User: The target is a bacterial KTSC domain-containing protein: MTIEWINVRSSAIRKIGYDSSSSRMYIDFEDSDPYYTYCGVPQDVFSAFVTAQSVGSHYHQYIKDRYDC
The starting nanobody is: QVQLVETGGGLVQAGGSLRLSCAASGRSLSGSALAWFRQAPGTEREFVALIIIKVVPQYADSVKGRFVISRDNDKNMAYLQMNSLKSEDTAIYYCGALLEISDNPLTAQEWYDYWGQGTQVTVSS

Predicted complex (target, then binder):
Amino acid sequence: MTIEWINVRSSAIRKIGYDSSSSRMYIDFEDSDPYYTYCGVPQDVFSAFVTAQSVGSHYHQYIKDRYDC
Amino acid sequence: QVQLVETGGGLVQAGGSLRLSCAASGRSLSGSALAWFRQAPGTEREFVALIIIKVVPQYADSVKGRFVISRDNDKNMAYLQMNSLKSEDTAIYYCGALLEISDNPLTAQEWYDYWGQGTQVTVSS
Repeated sequence: MTIEWINVRSSAIRKIGYDSSSSRMYIDFEDSDPYYTYCGVPQDVFSAFVTAQSVGSHYHQYIKDRYDC
Repeated sequence: QVQLVETGGGLVQAGGSLRLSCAASGRSLSGSALAWFRQAPGTEREFVALIIIKVVPQYADSVKGRFVISRDNDKNMAYLQMNSLKSEDTAIYYCGALLEISDNPLTAQEWYDYWGQGTQVTVSS
């Protein structure tokens, strides 16, 4: 299990992590420890998320409540 | 602060290969976006490739299938493997780093925080 973390310039999200071997994604929200875990996240969904014009808006539109473990 | 140093440039015949390296110092670039741009005489610096994590590389259309970007976070390095080189690949290649991804296009040079001084790649026919 190897989580690769990406630093994010956002008011709501500090870091996003991904483990491609398990299709698990992790979000470290501002003022929230530990990070939240999401399951069954395909690589192309993760890629679209971290390359979105707004990471915060993308989360609310496409990620939130869709990949709960 | 962060310093980036490119190496591996040189003269190569068309159809050949080169591997560029970008060594970073000053801080770990793990979690940052790393990119290669290039500039030929009389042109603007153009995007070549970027990598956010190992599974999320992106390439300019002109280099897809020929160039491979990679990174080694433990060594604080980025690499560009350039295969099937063409004369139009002749340029100075620059390594860039963006410490935190944001709302701006990662293919636009103005959003990167740090740049190396560049390494010359010359492809002869």
How does it sit on the target?

Expert: All structures and binding effects here are computed, and none is measured. Numbering is sequential along each chain, not an antibody scheme.

In the binder's CDR2 loop, I52 to V56 lie against target E4, I6, Y18, Q43, F46 and S47. In CDR3, I101 nestles among target I6, V8 and V50, E100 forms a salt bridge with target R9, and D103 rests on target Q53 and S54. G31 in CDR1 hydrogen-bonds to the backbone of target N7.

User: What do the binder substitutions L98P, S102T and D103P do?

Expert: L98 has no stable contact, S102 grazes target R9, A52 and Q53, and D103 rests on target Q53 and S54. Predicted affinity falls, leaving the start as the incumbent, the best design so far. No reliable pose emerges, though two prolines could distort CDR3.

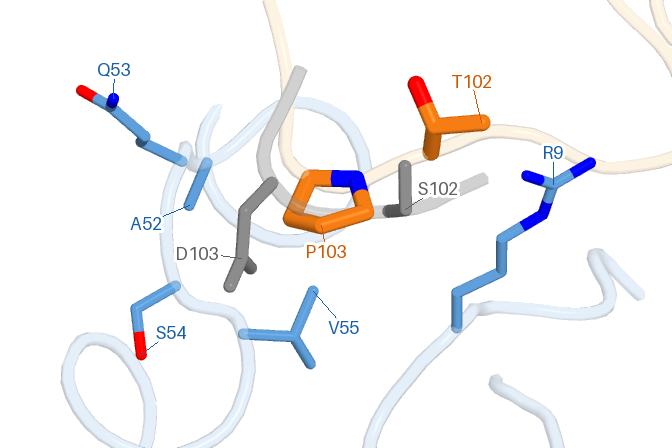
D103P and S102T near target R9, Q53 and S54, with old side chains gray, new ones orange and target residues blue. Each close-up shows one of several predicted models, with close polar atoms joined by dashes; a bond that most other predictions lack is treated as absent in the text.

User: What about G31V, I101L and D103T?

Expert: G31 bonds to target N7, I101 fills the hydrophobic patch at target I6, V8 and V50, and D103 meets target Q53 and S54. Computed binding goes down. The placement is uncertain; leucine may fit the patch poorly, but any of the three could be responsible.

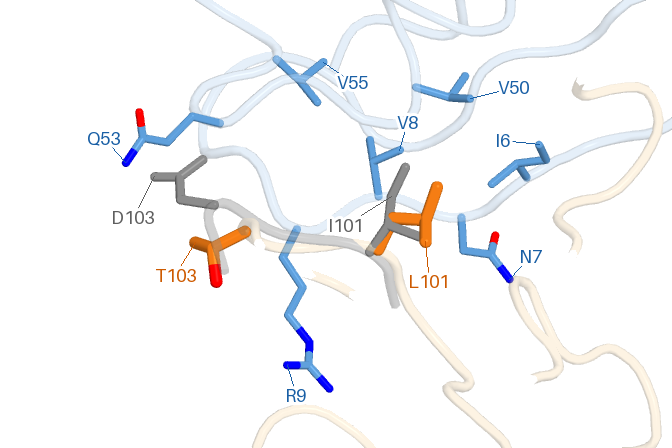
I101L and D103T beside target I6, V8, V50 and Q53.

User: And L98E, I101G and D103H?

Expert: L98 lacks a steady partner, I101 occupies that patch, and D103 touches target Q53 and S54. Predicted affinity is lower, with no dependable pose. Glycine probably leaves the patch unfilled.

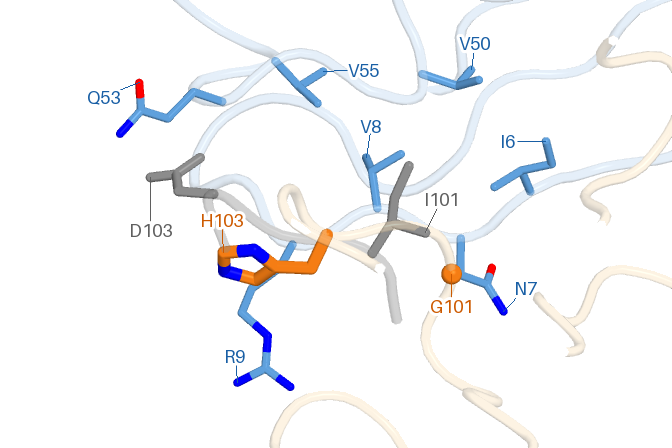
I101G and D103H with target I6, V8, V50 and Q53.

User: What happens with E100G?

Expert: E100 lies against target N7 and R9, pairing with the arginine's charge. Predicted affinity rises sharply, and this design becomes the incumbent.

G100 only brushes target N7, V8 and R9. Elsewhere, binder G31 and V55 gain backbone hydrogen bonds to target N7 and Q43 respectively, and I52 reaches target V50, while I53 loses its packing against target I6 and K54 against target E4. Glycine may let the loops settle in a way worth more than the salt bridge.

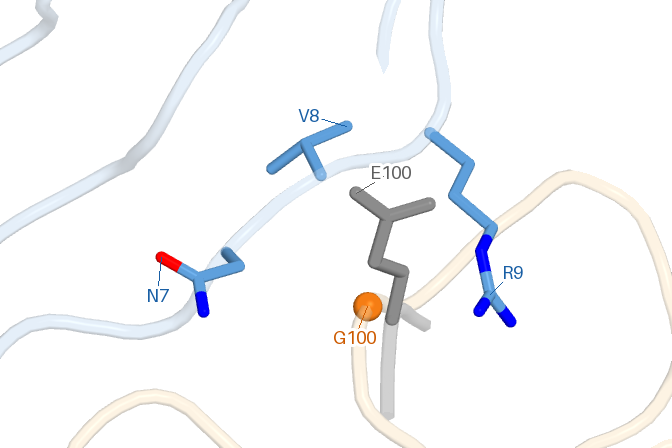
E100G next to target N7, V8 and R9.

User: With G100 carried forward, what do A33T, L99F and D113S do?

Expert: A33 skims target I6, the L99 backbone bonds to target N7, and D113 forms a salt bridge with target R9. Computed binding drops steeply, and the pose is unresolved. Losing this charge pair may matter, as may the bulkier phenylalanine.

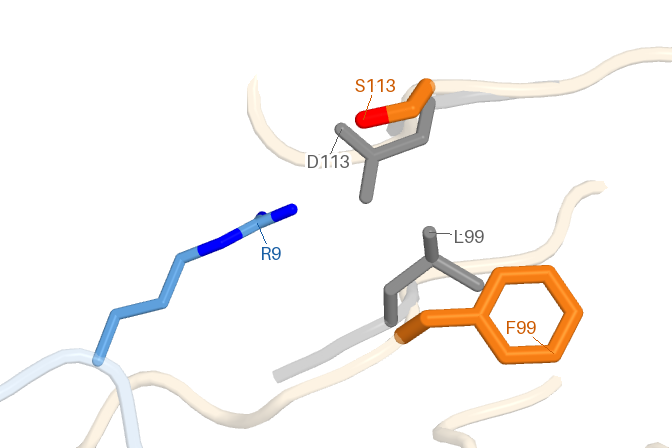
L99F and D113S near target R9, overlaid on the earlier design's pose.

User: How about L99F, G100N and S102M?

Expert: L99 bonds to target N7, while G100 and S102 make glancing contacts around target R9. Predicted affinity is much lower. Without a trustworthy pose, crowding of CDR3 by three larger residues is only a guess.

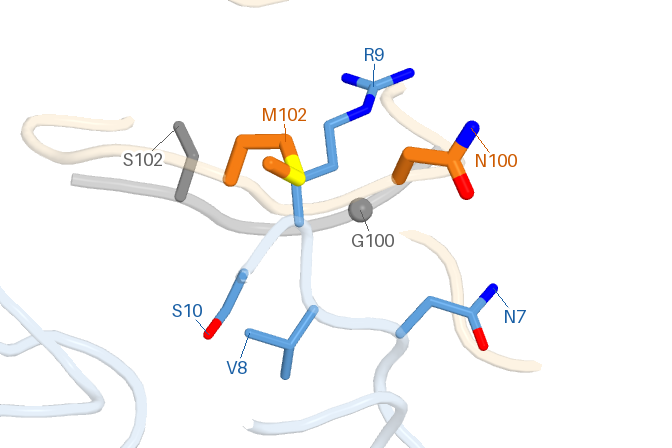
G100N and S102M by target N7 to S10, overlaid on the earlier design's pose.

User: And V55I, L99T and I101M?

Expert: Binder V55 touches target Y18, S20 and Q43, L99 bonds to target N7, and I101 sits among target I6, V8 and V50. Computed binding goes far down. No clear pose is found; flexible methionine may fill the patch less snugly than branched isoleucine.

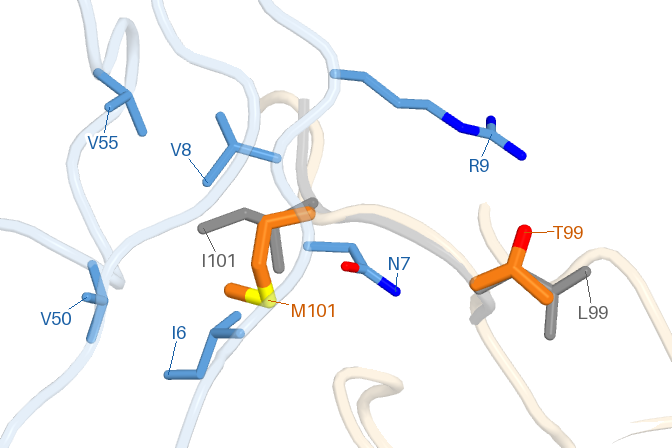
I101M and L99T with target I6, N7, V8 and V50.

User: What of S32A, L99V and I101M?

Expert: S32 lightly touches target I6 and N7, with L99 and I101 placed as before. Predicted affinity falls heavily, again with no settled pose. This design and the previous one both alter binder positions 99 and 101, which casts suspicion on that pair without separating them.

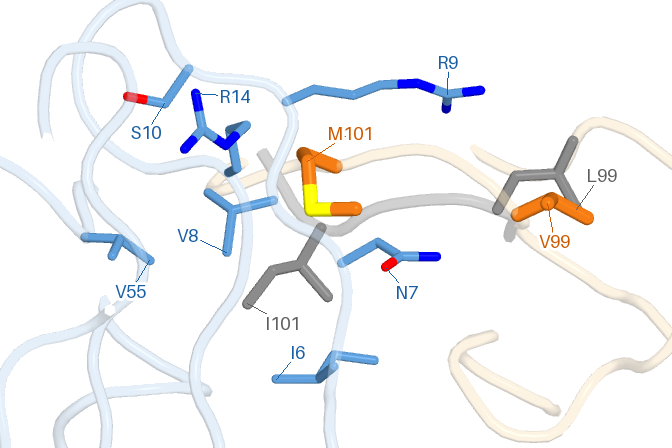
I101M and L99V near target I6 to R9, overlaid on the earlier design's pose.

User: What do L98Y, L99I and D113L give?

Expert: L98 grazes target R9, L99 bonds to target N7, and D113 pairs with target R9. The result is far lower predicted affinity. Y98 lies against target R9, but I99 and L113 hold no steady contact, and binder Q58 leaves target T51. The new packing apparently cannot replace the lost polar links.

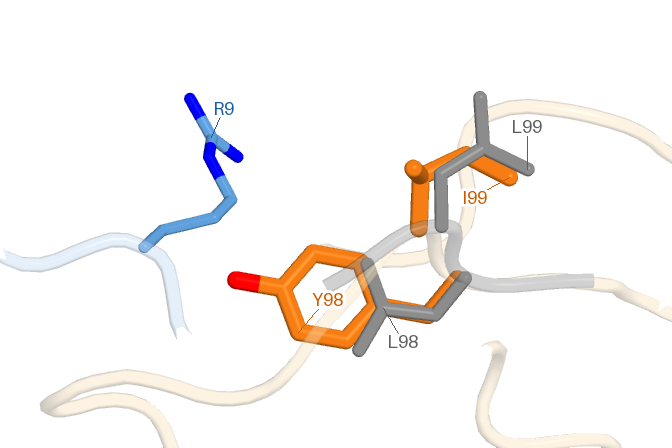
L99I and L98Y beside target R9.

User: And I53Q, S102R and D113S?

Expert: I53 presses against target E4, Y18 and F46, S102 brushes target R9 and Q53, and D113 holds the salt bridge. Computed binding declines sharply. The new contacts are unclear, but removing an acid and adding an arginine near target R9 is plausibly unfavorable.

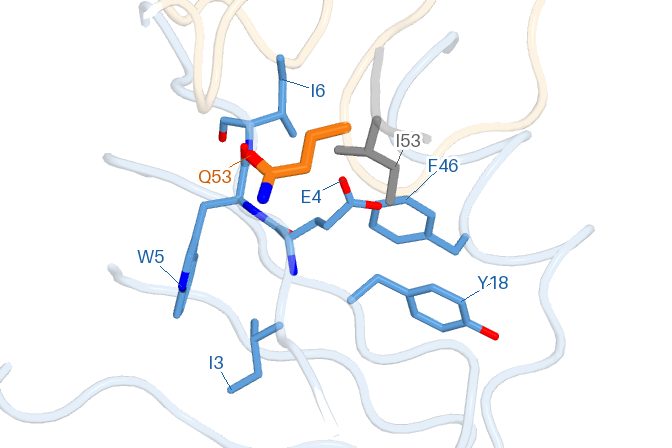
I53Q among target E4, Y18 and F46, overlaid on the earlier design's pose.

User: How do G31N, V55T and L99Y fare?

Expert: G31 and L99 bond to target N7, and binder V55 contacts target Y18, S20 and Q43. Predicted affinity falls a long way. N31 and Y99 still bond to target N7, adding packing against target W5 and N7 respectively. T55 hydrogen-bonds to target Q43 but loses valine's packing, suggesting that this site prefers a nonpolar side chain.

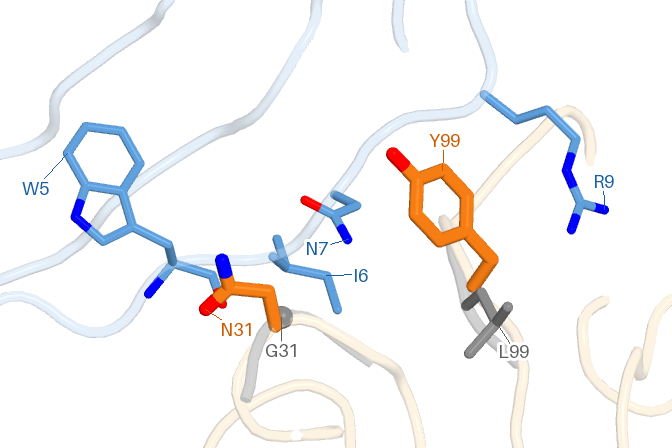
G31N and L99Y with target W5, N7 and R9.

User: What about S102G, N104Q and P105I?

Expert: S102 only skims target R9 and Q53, and neither N104 nor P105 has a lasting contact. Computed binding goes up, making this the incumbent.

G102 pairs backbone to backbone with target V55, Q104 bonds to the backbones of target A52 and Q53, and I105 leans on target Q53. Binder I53, V56 and I101 gain packing on target I6, V50 and V55 respectively, though G31 loses part of its bonding to target N7. Adding glycine and removing proline may free CDR3 to follow the target's backbone, but no substitution is tested alone.

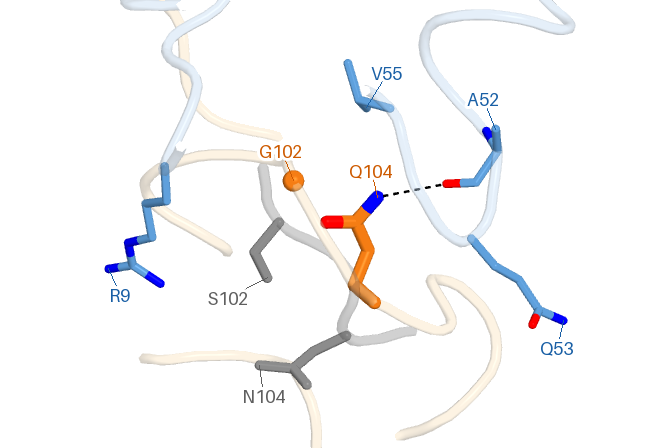
S102G and N104Q beside target A52, Q53 and V55.

User: On that background, what do I53T, K54T and V55I do?

Expert: I53 touches target E4, I6, Y18 and F46, the K54 backbone bonds to target E4, and binder V55 meets target Y18, S20 and Q43. Predicted affinity is higher, and all three join the incumbent.

T53 keeps target E4 and F46, T54 adds a hydrogen bond and packing with target E4, and I55 trades target S20 for F46. G31 recovers its bonding to target N7, while I105 eases off target Q53. Threonine's hydroxyl may suit the glutamate, and isoleucine's extra carbon the aromatic patch. V55I also appears in an earlier losing design, so its companions seem to matter.

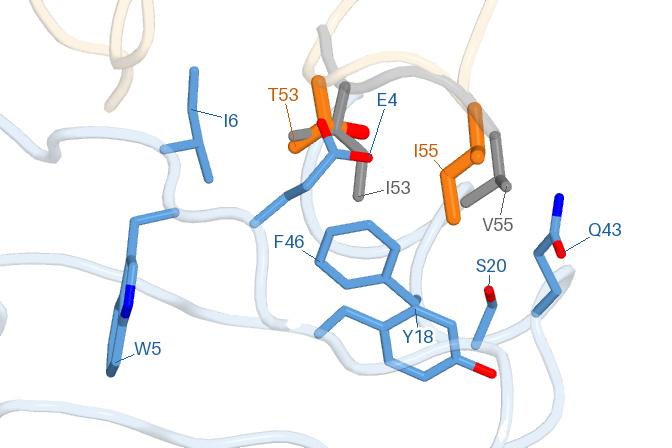
V55I and I53T with target E4, Y18, Q43 and F46.

User: And T54I, G102D and I105V?

Expert: T54 bonds to target E4, G102 pairs with target V55, and I105 grazes target Q53. Computed binding goes down greatly. I54 loses the side-chain bond to target E4. D102 lies against target V8 and R9 and bonds to target V55, but without the backbone pairing. Binder I55 loses its bond to target Q43 and L106 its contact with target T51, so the added bulk may shift the loops.

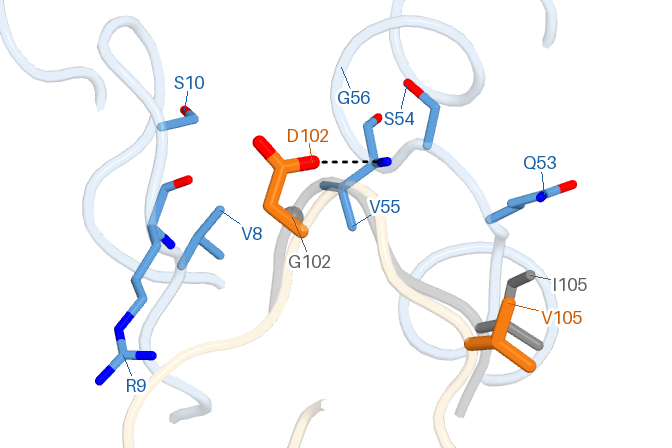
G102D and I105V near target V8, R9, Q53 and V55.

User: What comes of S30T, T54S and G102T?

Expert: S30 brushes target W5, T54 grips target E4, and G102 pairs with target V55. Predicted affinity ends up far lower. T30 skims target N7, and binder S54 keeps the bonds to target E4 without the packing. T102 meets target R9, but both it and I101 lose target V55. A side chain at 102 likely obstructs close backbone approach.

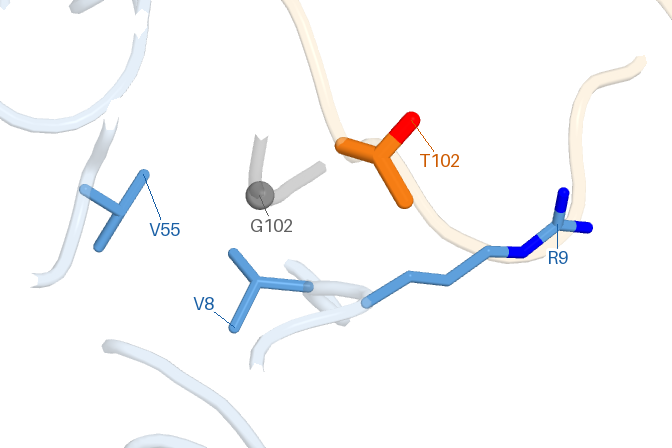
G102T beside target V8, R9 and V55.

User: How about G31I, T53W and D103T?

Expert: G31 bonds to target N7, T53 touches target E4 and F46, and D103 hydrogen-bonds to target S54. There is a large fall in computed binding. No pose is reliable enough to explain it, although isoleucine and tryptophan may be too big here.

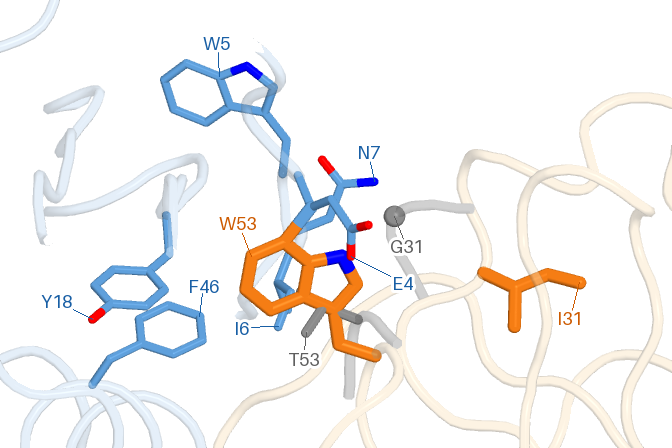
T53W and G31I with target E4, N7, Y18 and F46.

User: And L99P, D103H and L106S?

Expert: L99 bonds to target N7, D103 bonds to target S54, and L106 rests on target T51. Predicted affinity falls steeply. P99 keeps its bond and touches target R9, H103 pairs with the backbone of target S54, and S106 has no steady partner. Binder I101 and G102 lose target V55, and I55 its bond to target Q43, suggesting that the disturbance spreads across the interface.

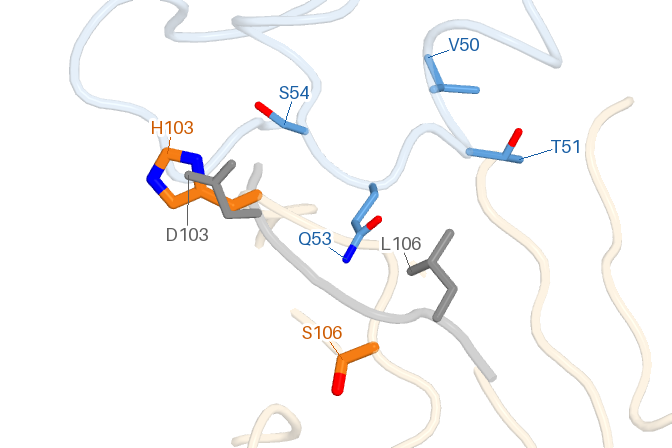
D103H and L106S near target T51, Q53 and S54.

User: Which design is best overall?

Expert: The incumbent carrying I53T, K54T, V55I, E100G, S102G, N104Q and P105I, which has a confidently modelled interface and far higher predicted affinity than the start: QVQLVETGGGLVQAGGSLRLSCAASGRSLSGSALAWFRQAPGTEREFVALIITTIVPQYADSVKGRFVISRDNDKNMAYLQMNSLKSEDTAIYYCGALLGIGDQILTAQEWYDYWGQGTQVTVSS

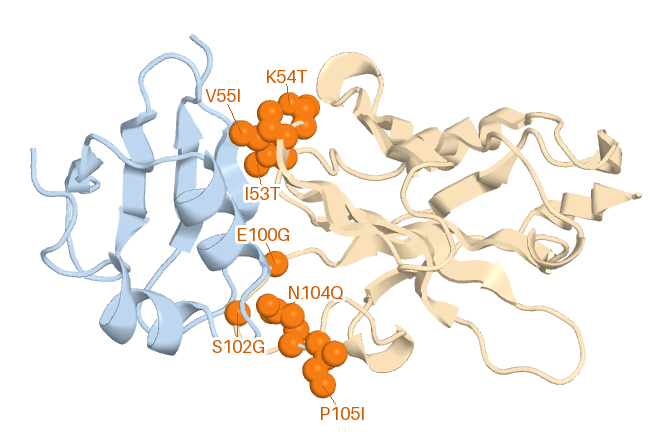
The whole final complex, with the target pale blue, the binder pale orange and side chains that differ from the start as orange spheres.

User: What does this target want from a binder?

Expert: The predictions favor aliphatic side chains on its hydrophobic patches: binder I101 against target I6, V8, V50 and V55, and binder I52, I55 and V56 across target I6, Y18, F46 and V50. Around these they favor backbone hydrogen bonds from binder G31, L99 and I101 to target N7, and from G102 and Q104 to target V55 and Q53. Glycine at 100 and 102 seems to allow that close fit. At the rim, binder T54 suits target E4, D103 suits target S54, L106 covers target T51, and D113 balances target R9.

They disfavor bulk at binder positions 31, 100 and 102, replacing L99, I101 or D103, and removing the charge at 113. Only E100G is tested alone, so the other preferences are inferred from combined substitutions.